# Designing a minibinder against ribonuclease VapC

The target is ribonuclease VapC from Pseudomonadota.

Target sequence: MRADAFVDTNILLYAISTAPEEAARKQRAREILAQPDWGLSIQVLQEFYVNATRPPQPAMRHEDAEAAIRQLLLRPVADNNAALLLDALRLKARYQLSYWDAAIVAAAVQLGASVLYSEDLQDGQEIEGVTVVNPFPKA

Starting binder sequence: MRRSRRERRREIFRELARFLQHLARRLQRIKRYRRRHGAAGSRETIAALISPEEYAALATLLLALWLNVWDELYEIRKRQ

Predicted complex (target, then binder):
């Protein structure tokens, strides 16, 4: 499956945020998710579950987090398999990334994305046809 | 903008209804095509029932609905 854009975990977490100080980021994240052209990976879904259910906030109930994941699974999803692992190891070495960051980028590359929406990776970095974009404007 | 969560949810449902009506009309075209061309032609027409773009739009609407419901659930549970 292919996607033109890839969303990192923090996009999903801002979209469900209950923190009033994150309202602007919540709105921007929801604007991104309203586009038809994005995908994600199993790692992103796993990180979403762990963080969405974390007490004290947002403390999403298990059944609500599962329901969210079932909706997110309708999108293009990069599978977490040996091919992804090897791609991540190659990217880690070549671009001096942490493993988990390299796995996110590898997933975006595998989906054929040109854009990776991420708060944590370096804005503007290009890796194998994927451009990192931090979608959150400076205040 | 003075749109409530309920009004936004109603808008999402209206879009879903229009989308389903569109698919129903296509299904009726497939049924007519099948009468003329047999099962093999129906298989090709069924595979084109929903485009990748339409599938993505549907997935987007369903996520928007879920996010609207999540906001409502959070507000209800917060008051309890």
């Amino acid at each position: 499956m292919r996607a033109d854009a890839f969303v990192d975990t923090n996009i999903l977490l801002y979209a469900i945020s209950t923190a009033p100080e994150e309202a602007a980021r919540k709105q921007r994240a929801r604007e991104i998710l309203a586009q038809p052209d994005w995908g994600l990976s199993i790692q992103v879904l796993q990180e979403f579950y762990v963080n969405a259910t974390r007490p004290p906030q947002p403390a999403m109930r298990h059944e609500d987090a599962e329901a969210a994941i079932r909706q997110l699974l309708l999108r293009p999803v990069a599978d977490n398999n040996a091919a992804l692992l090897l791609d991540a190891l190659r990217l880690k070495a070549r671009y001096q990334l942490s493993y988990w960051d390299a796995a996110i980028v590898a997933a975006a590359v595998q989906l054929g994305a040109s854009v990776l929406y991420s708060e944590d990776l370096q804005d503007g970095q290009e890796i194998e046809g994927v451009t990192v974009v931090n979608p959150f404007p400076k205040a | 903008m003075r749109r409530s969560r309920r009004e936004r949810r109603r808008e999402i449902f209206r879009e879903l209804a229009r989308f389903l009506q569109h698919l129903a009309r296509r299904l009726q075209r497939i049924k007519r095509y099948r009468r003329r061309h047999g099962a093999a032609g129906s298989r090709e027409t069924i595979a084109a029932l929903i485009s990748p773009e339409e599938y993505a739009a549907l997935a987007t609407l369903l996520l928007a609905l879920w996010l609207n419901v999540w906001d409502e659930l959070y507000e209800i549970r917060k008051r309890q």

All structures and all effects of sequence changes described here are computed predictions, not measurements.

Trial 1. Changing binder proline 52 to arginine and threonine 60 to asparagine is expected to help. In the binder's second helix, Thr60 rests against target Ala34, whereas Asn60 hydrogen-bonds to target Arg75 and the backbone of Ala34 and Gln35. An amide both donates and accepts hydrogen bonds, which probably suits this end of a target helix. Position 52 makes no lasting contact before or after, but may still contribute. This design becomes the running best.

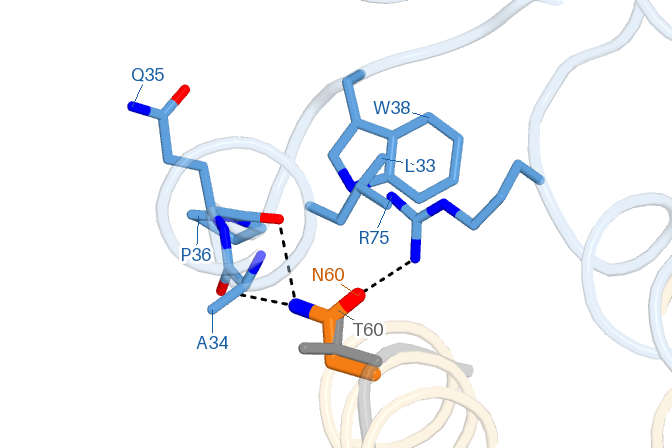
Threonine 60 to asparagine near target Ala34, Gln35 and Arg75, with the old side chain gray, the new one orange and target residues blue. These views use one predicted model apiece and draw its polar contacts as dashes; the discussion ignores those that don't recur across predictions.

Trial 2. With isoleucine 12 to leucine and tyrosine 74 to aspartate, the modelled interface deteriorates. Position 12, in the first helix, stays off the target, and Asp74 lies against target Thr18 as the tyrosine does. These local contacts do not explain the result, although binder Leu20 and Gln21 lose contacts with target Gln71 and Ala67. Neither change is kept.

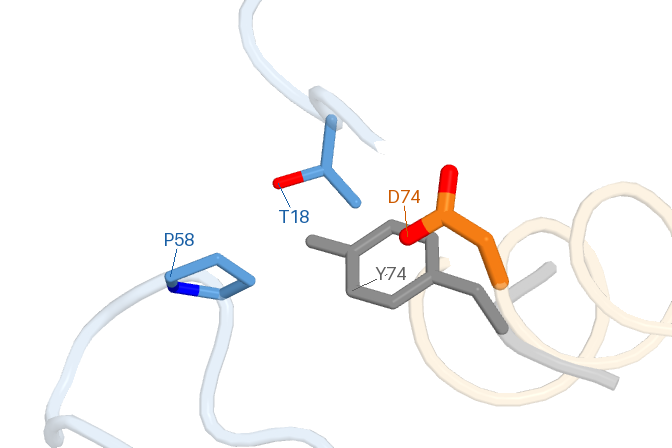
Tyrosine 74 to aspartate, with target Thr18 and Pro58.

Trial 3. The predicted effect of arginine 14 to glutamate and alanine 59 to asparagine is negative. Glu14 turns a repulsion from target Arg61 into a salt bridge, but gives up one with target Asp64. Asn59 still touches target Leu74 and adds a hydrogen bond to its backbone, while binder Tyr55 loses its own. The new bonds may merely replace old ones, and the running best stands.

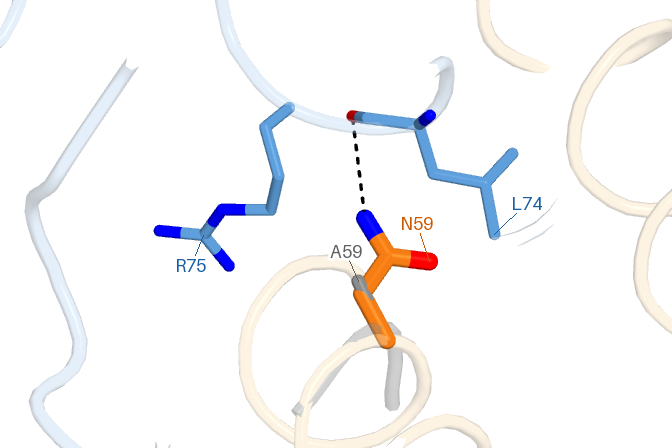
Alanine 59 to asparagine beside target Leu74 and Arg75.

Trial 4. Changing alanine 24 to isoleucine and asparagine 60 to aspartate is predicted to be strongly deleterious. Asp60 forms a salt bridge with target Arg75 but loses the backbone bonds to Ala34 and Gln35, plausibly because a carboxylate cannot donate hydrogen bonds. Ala24 grazes target Arg70, Gln71 and Leu74, whereas the bulkier Ile24 finds no stable contact. Either change could be responsible, and both are dropped.

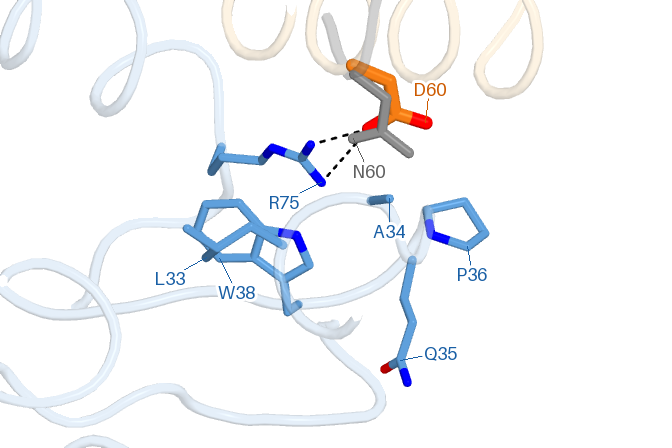
Asparagine 60 to aspartate among target Ala34, Gln35 and Arg75.

Trial 5. Changing tryptophan 66 to valine and tryptophan 70 to tyrosine is computed to be unfavorable. Val66 keeps target Ala67, Ala68 and Gln71 but no longer reaches Met60 or Asp64. Tyr70 loses contact with target Thr18 and the hydrogen bond to the Ile16 backbone. The two large indole rings on the second helix seem to cover this surface more fully, and both are retained.

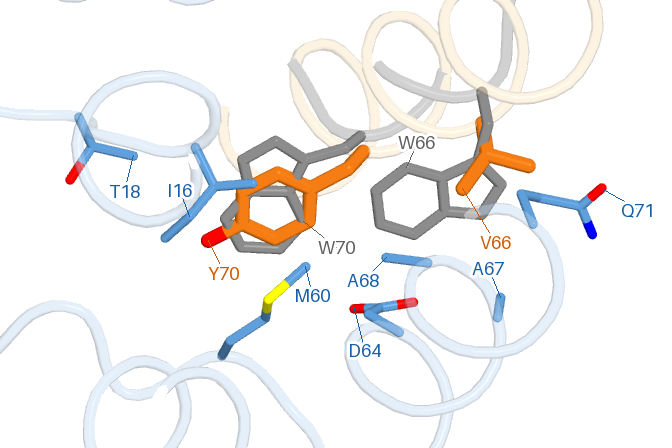
Tryptophan 66 to valine and tryptophan 70 to tyrosine, with target Ile16, Met60, Ala68 and Gln71.

Trial 6. Leucine 67 to phenylalanine, together with leucine 73 to tyrosine, is expected to hurt considerably. Leu67 leans on target Arg30; Phe67 also reaches Ala15, Ile16 and Leu33, while binder Leu63 loses its contact with target Leu33. Position 73 remains at the fringe. The ring may crowd its neighbors, though the contacts do not clearly account for so large an effect. The pair is discarded.

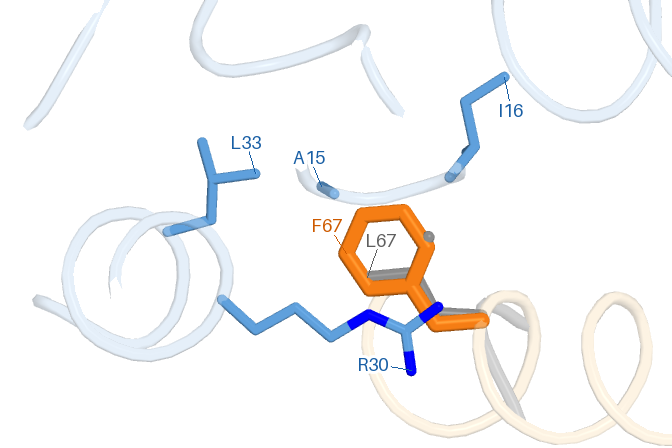
Leucine 67 to phenylalanine, with target Ala15, Ile16, Arg30 and Leu33.

Trial 7. For alanine 56 to leucine and aspartate 71 to glutamine, the predicted effect is negative. Asp71 forms salt bridges with target Lys26 and Arg30, whereas neutral Gln71 makes only a hydrogen bond to Lys26. Leu56 gains contact with target Asp37, as does binder Arg52, but this apparently does not repay the lost charge pairing. The running best is unchanged.

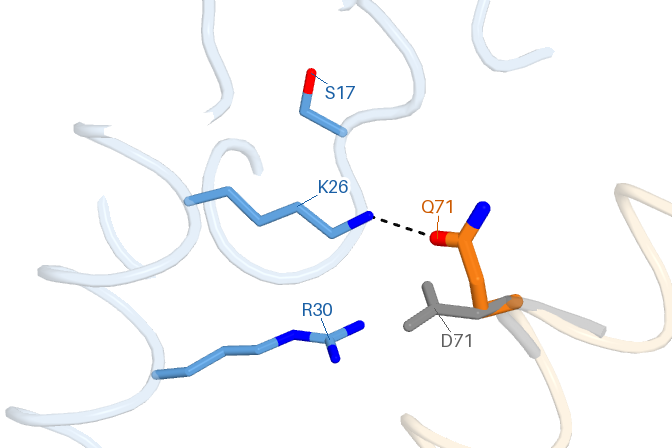
Aspartate 71 to glutamine near target Lys26 and Arg30.

Trial 8. Changing lysine 31 to arginine and tyrosine 74 to histidine is predicted to be deleterious. From the first helix, Lys31 lies against target Leu74 and hydrogen-bonds to the backbone of Leu73 and Arg75. Arg31 carries the same charge yet holds none of these contacts. His74 still meets target Thr18, so position 31 is the likelier cause. Both changes are set aside.

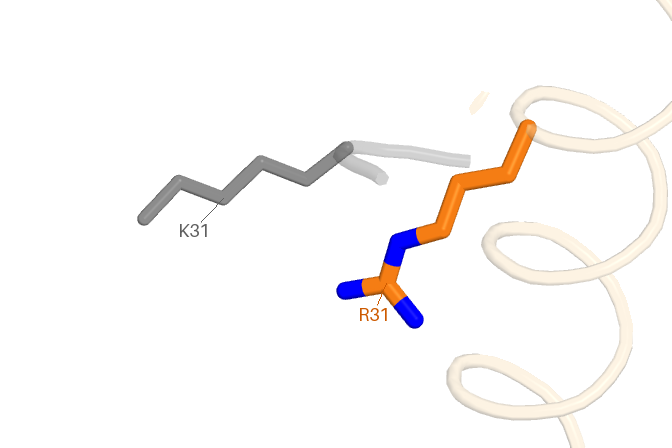
Lysine 31 to arginine, with the old binder superimposed on the new pose and no target residue near enough to draw.

Trial 9. After glutamine 21 to arginine and asparagine 60 to threonine, the modelled interface deteriorates. Arg21 touches target Ala67 and Arg70 just as Gln21 does. Thr60 bonds to target Arg75 and rests on Ala34, but lacks the asparagine's backbone bonds. That loss may matter, or the cost may lie in placing a positive charge beside target Arg70. Neither change goes forward.

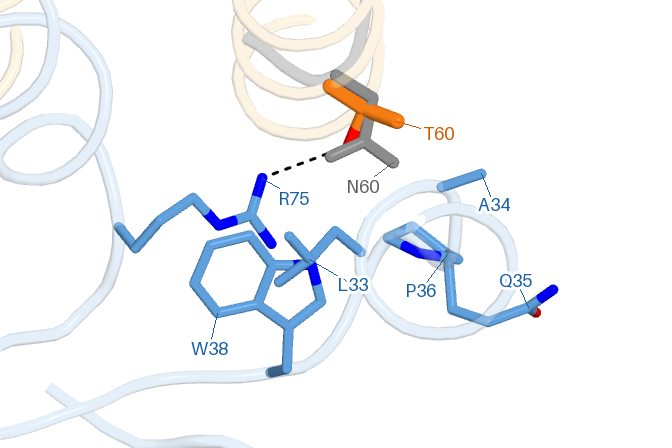
Asparagine 60 to threonine, with target Ala34, Gln35 and Arg75.

Trial 10. Lysine 31 to tyrosine with tryptophan 66 to leucine is computed to be highly unfavorable. Tyr31 loses the lysine's hold on target Leu73, Leu74 and Arg75. Leu66 retains target Ala68 and Gln71 but gives up Met60, Asp64 and Ala67. Both binder helices thus lose contacts at once, which may explain the size of the effect. The running best stays.

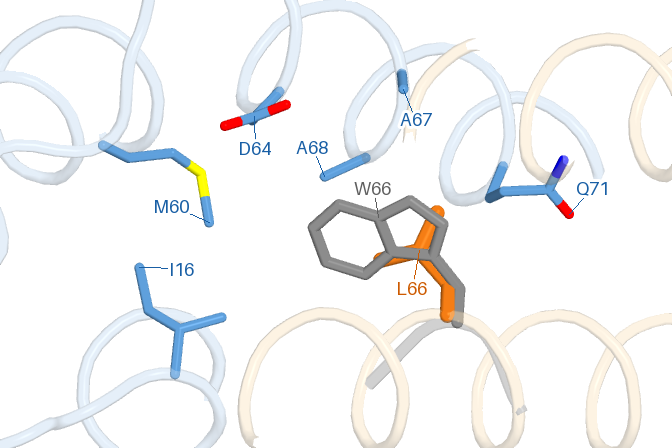
Tryptophan 66 to leucine, with target Met60, Asp64, Ala67, Ala68 and Gln71.

Trial 11. With leucine 62 to asparagine and tyrosine 74 to glutamine, the modelled interface improves. Leu62 only brushes target Gln71 and Leu74, whereas Asn62 hydrogen-bonds to Gln71, a natural partner for an amide. Gln74 preserves the contact with target Thr18, and binder Gln21 gains a bond to the backbone of target Ala67. The added polar contacts are a plausible cause, although neither change is tested alone. This design becomes the running best.

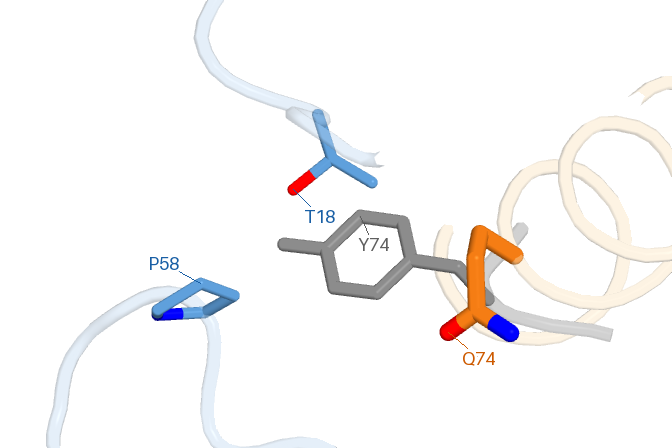
Tyrosine 74 to glutamine, with target Thr18 and Pro58.

Trial 12. Changing arginine 2 to alanine and tryptophan 66 to valine is expected to hurt badly. Position 2, in a loop, has no regular partner on the target in either form. Trp66 spans target Ala67, Ala68 and Gln71, but Val66 reaches only Gln71. As trials 5 and 10 also suggest, a smaller side chain probably leaves this patch poorly covered. The changes are rejected.

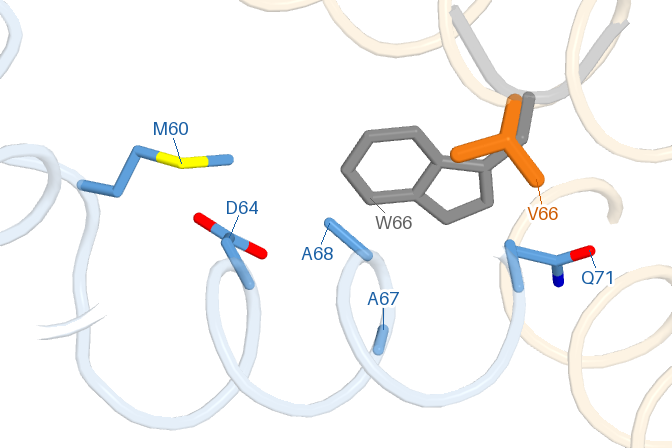
Tryptophan 66 to valine opposite target Ala67, Ala68 and Gln71.

Trial 13. The predicted effect of phenylalanine 13 to glutamate and lysine 31 to arginine is strongly negative. Here Arg31 keeps the backbone bonds to target Leu73 and Arg75, but again lacks the lysine's packing against Leu74. Neither residue at position 13 engages the target, though replacing an aromatic ring with a charge could disturb the binder's own fold. Neither change is adopted.

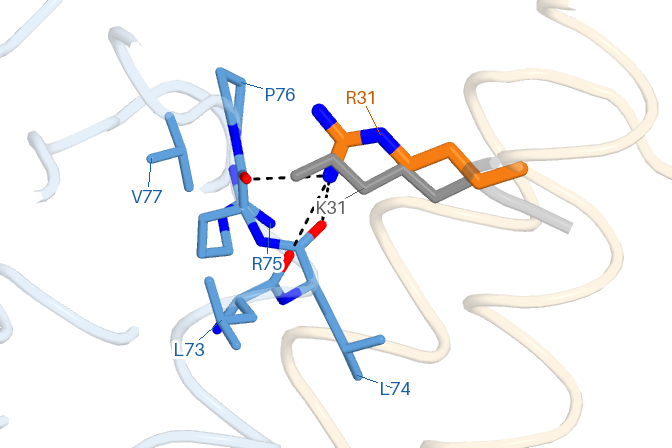
Lysine 31 to arginine beside target Leu73, Leu74 and Arg75.

Trial 14. Changing alanine 47 to arginine and lysine 78 to arginine is predicted to be neutral. Loop position 47 makes no persistent target contact either way, and Arg78 gives up only a glancing touch on target Thr18. Both sites appear peripheral, and the running best is kept as it is.

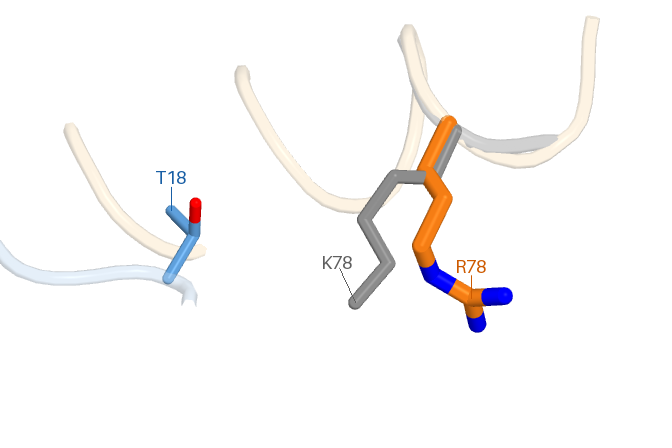
Lysine 78 to arginine, with target Thr18.

Trial 15. When alanine 47 to arginine is paired with leucine 73 to lysine, the modelled interface deteriorates sharply. Arg47 again stays off the target and is tolerated in trial 14, which points to Lys73. Unlike the leucine, it engages the target, through a salt bridge with Asp64, but binder Leu20 and Gln21 lose hydrogen bonds to target Gln71 and Ala67. The new pairing may shift how the binder sits. The design is dropped.

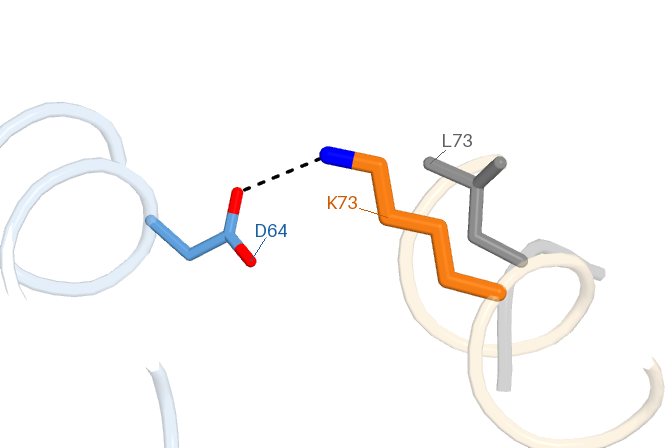
Leucine 73 to lysine near target Asp64.

Trial 16. Leucine 27 to threonine with asparagine 60 to glutamine is computed to be very unfavorable. Thr27 still meets target Leu74, though it offers less nonpolar surface. Gln60 touches target Ala34 and bonds to its backbone, in place of the asparagine's bonds to Gln35 and Arg75. Binder Asn62 also loses its bond to target Gln71. The longer amide may fit poorly here, and both changes are discarded.

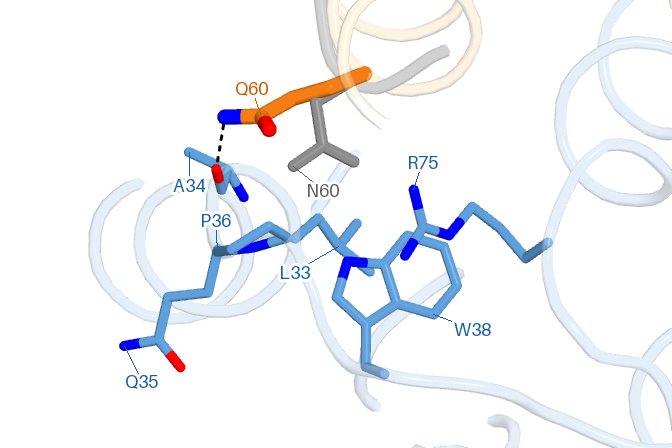
Asparagine 60 to glutamine among target Ala34, Gln35 and Arg75.

Trial 17. For tyrosine 55 to phenylalanine and asparagine 60 to threonine, the predicted effect is negligible. Without the hydroxyl, Phe55 loses the bond to the backbone of target Leu74 and only skims that residue. Thr60 keeps the bond to target Arg75 and trades the Gln35 bond for contact with Ala34. New contacts from binder Gln21 and Gln28 around target Arg70 and Leu74 may compensate. The running best is not replaced.

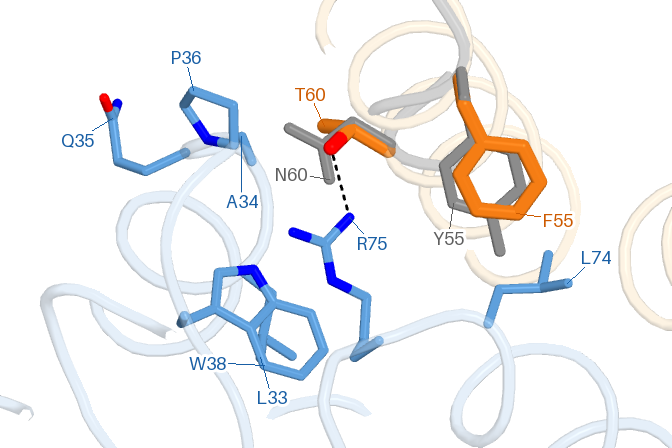
Tyrosine 55 to phenylalanine and asparagine 60 to threonine, with target Ala34, Leu74 and Arg75.

Trial 18. Changing alanine 56 to proline and tryptophan 70 to serine is predicted to be severely deleterious. The binder can no longer be placed reliably on the target, so its new contacts are unknown. Serine is probably too small to replace Trp70 against target Ile16, Met60 and Asp64, and proline may distort the second helix where Ala56 grazes target Arg75. Neither is kept.

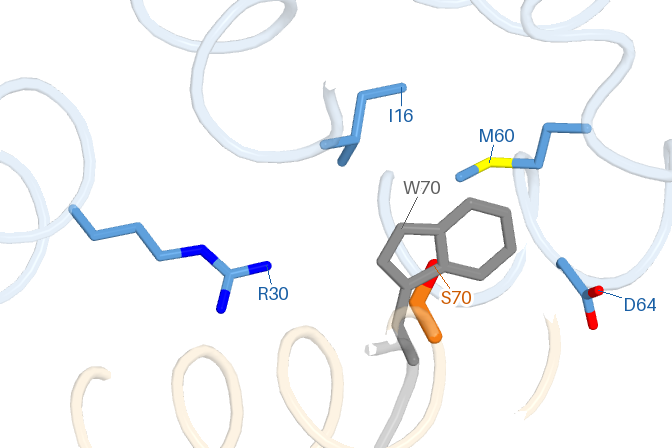
Tryptophan 70 to serine, with target Ile16, Arg30, Met60 and Asp64.

Trial 19. Changing leucine 20 to serine and glutamine 21 to leucine is expected to make little difference. Ser20 keeps the bond from its backbone to target Gln71 and adds one from its side chain. Leu21 loses the glutamine's bonds to target Ala67 and Gln71 but lies against Ala67 and Arg70. Gains and losses seem to balance, and the running best stands.

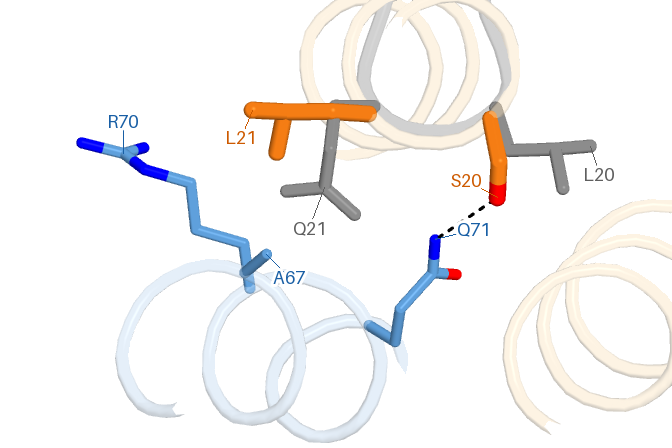
Leucine 20 to serine and glutamine 21 to leucine, with target Ala67, Arg70 and Gln71.

The best design overall is that of trial 11. It carries proline 52 to arginine, threonine 60 to asparagine, leucine 62 to asparagine and tyrosine 74 to glutamine. Its interface is modelled with confidence and is predicted to improve on that of the starting binder.

Final binder sequence: MRRSRRERRREIFRELARFLQHLARRLQRIKRYRRRHGAAGSRETIAALISREEYAALANLNLALWLNVWDELQEIRKRQ

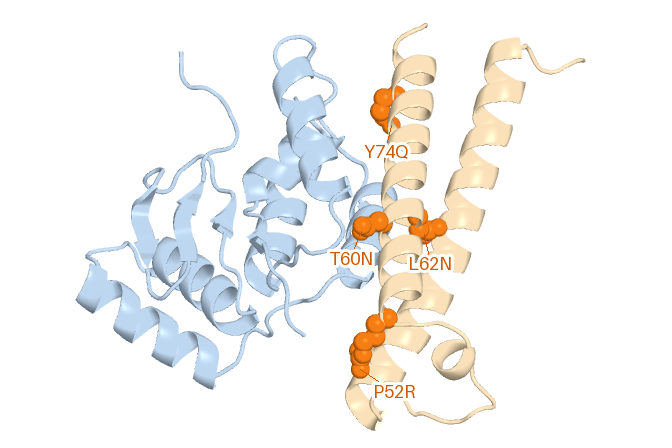
The final complex, with the target pale blue, the binder pale orange and side chains that differ from the start as orange spheres.

Against this target, the predictions favor a helix with a large nonpolar face. Binder Trp66 covers target Ala67, Ala68 and Gln71, while binder Trp70 covers target Ile16, Met60 and Asp64 and bonds to the Ile16 backbone. Leucines at binder positions 63 and 67 extend this face to target Trp38, Leu72 and Arg30.

Around that core, they favor polar side chains of suitable length and charge: Asp71 for target Lys26 and Arg30, Asn62 for target Gln71, and Asn60 for target Arg75 and the Gln35 backbone, with threonine tolerated at 60 in one combination. From the first helix, Lys31 both bonds to the target backbone and packs against target Leu74. Binder positions 20, 21, 47, 55 and 78 appear more forgiving.

Because the changes come in pairs, individual effects remain inferences. With that caution, the predictions favor avoiding smaller residues in place of either tryptophan, loss of the charge at 71, arginine or tyrosine at 31, aspartate or glutamine at 60, and lysine at 73. They also favor preserving the existing hydrogen bonds and packing over adding a salt bridge at their expense.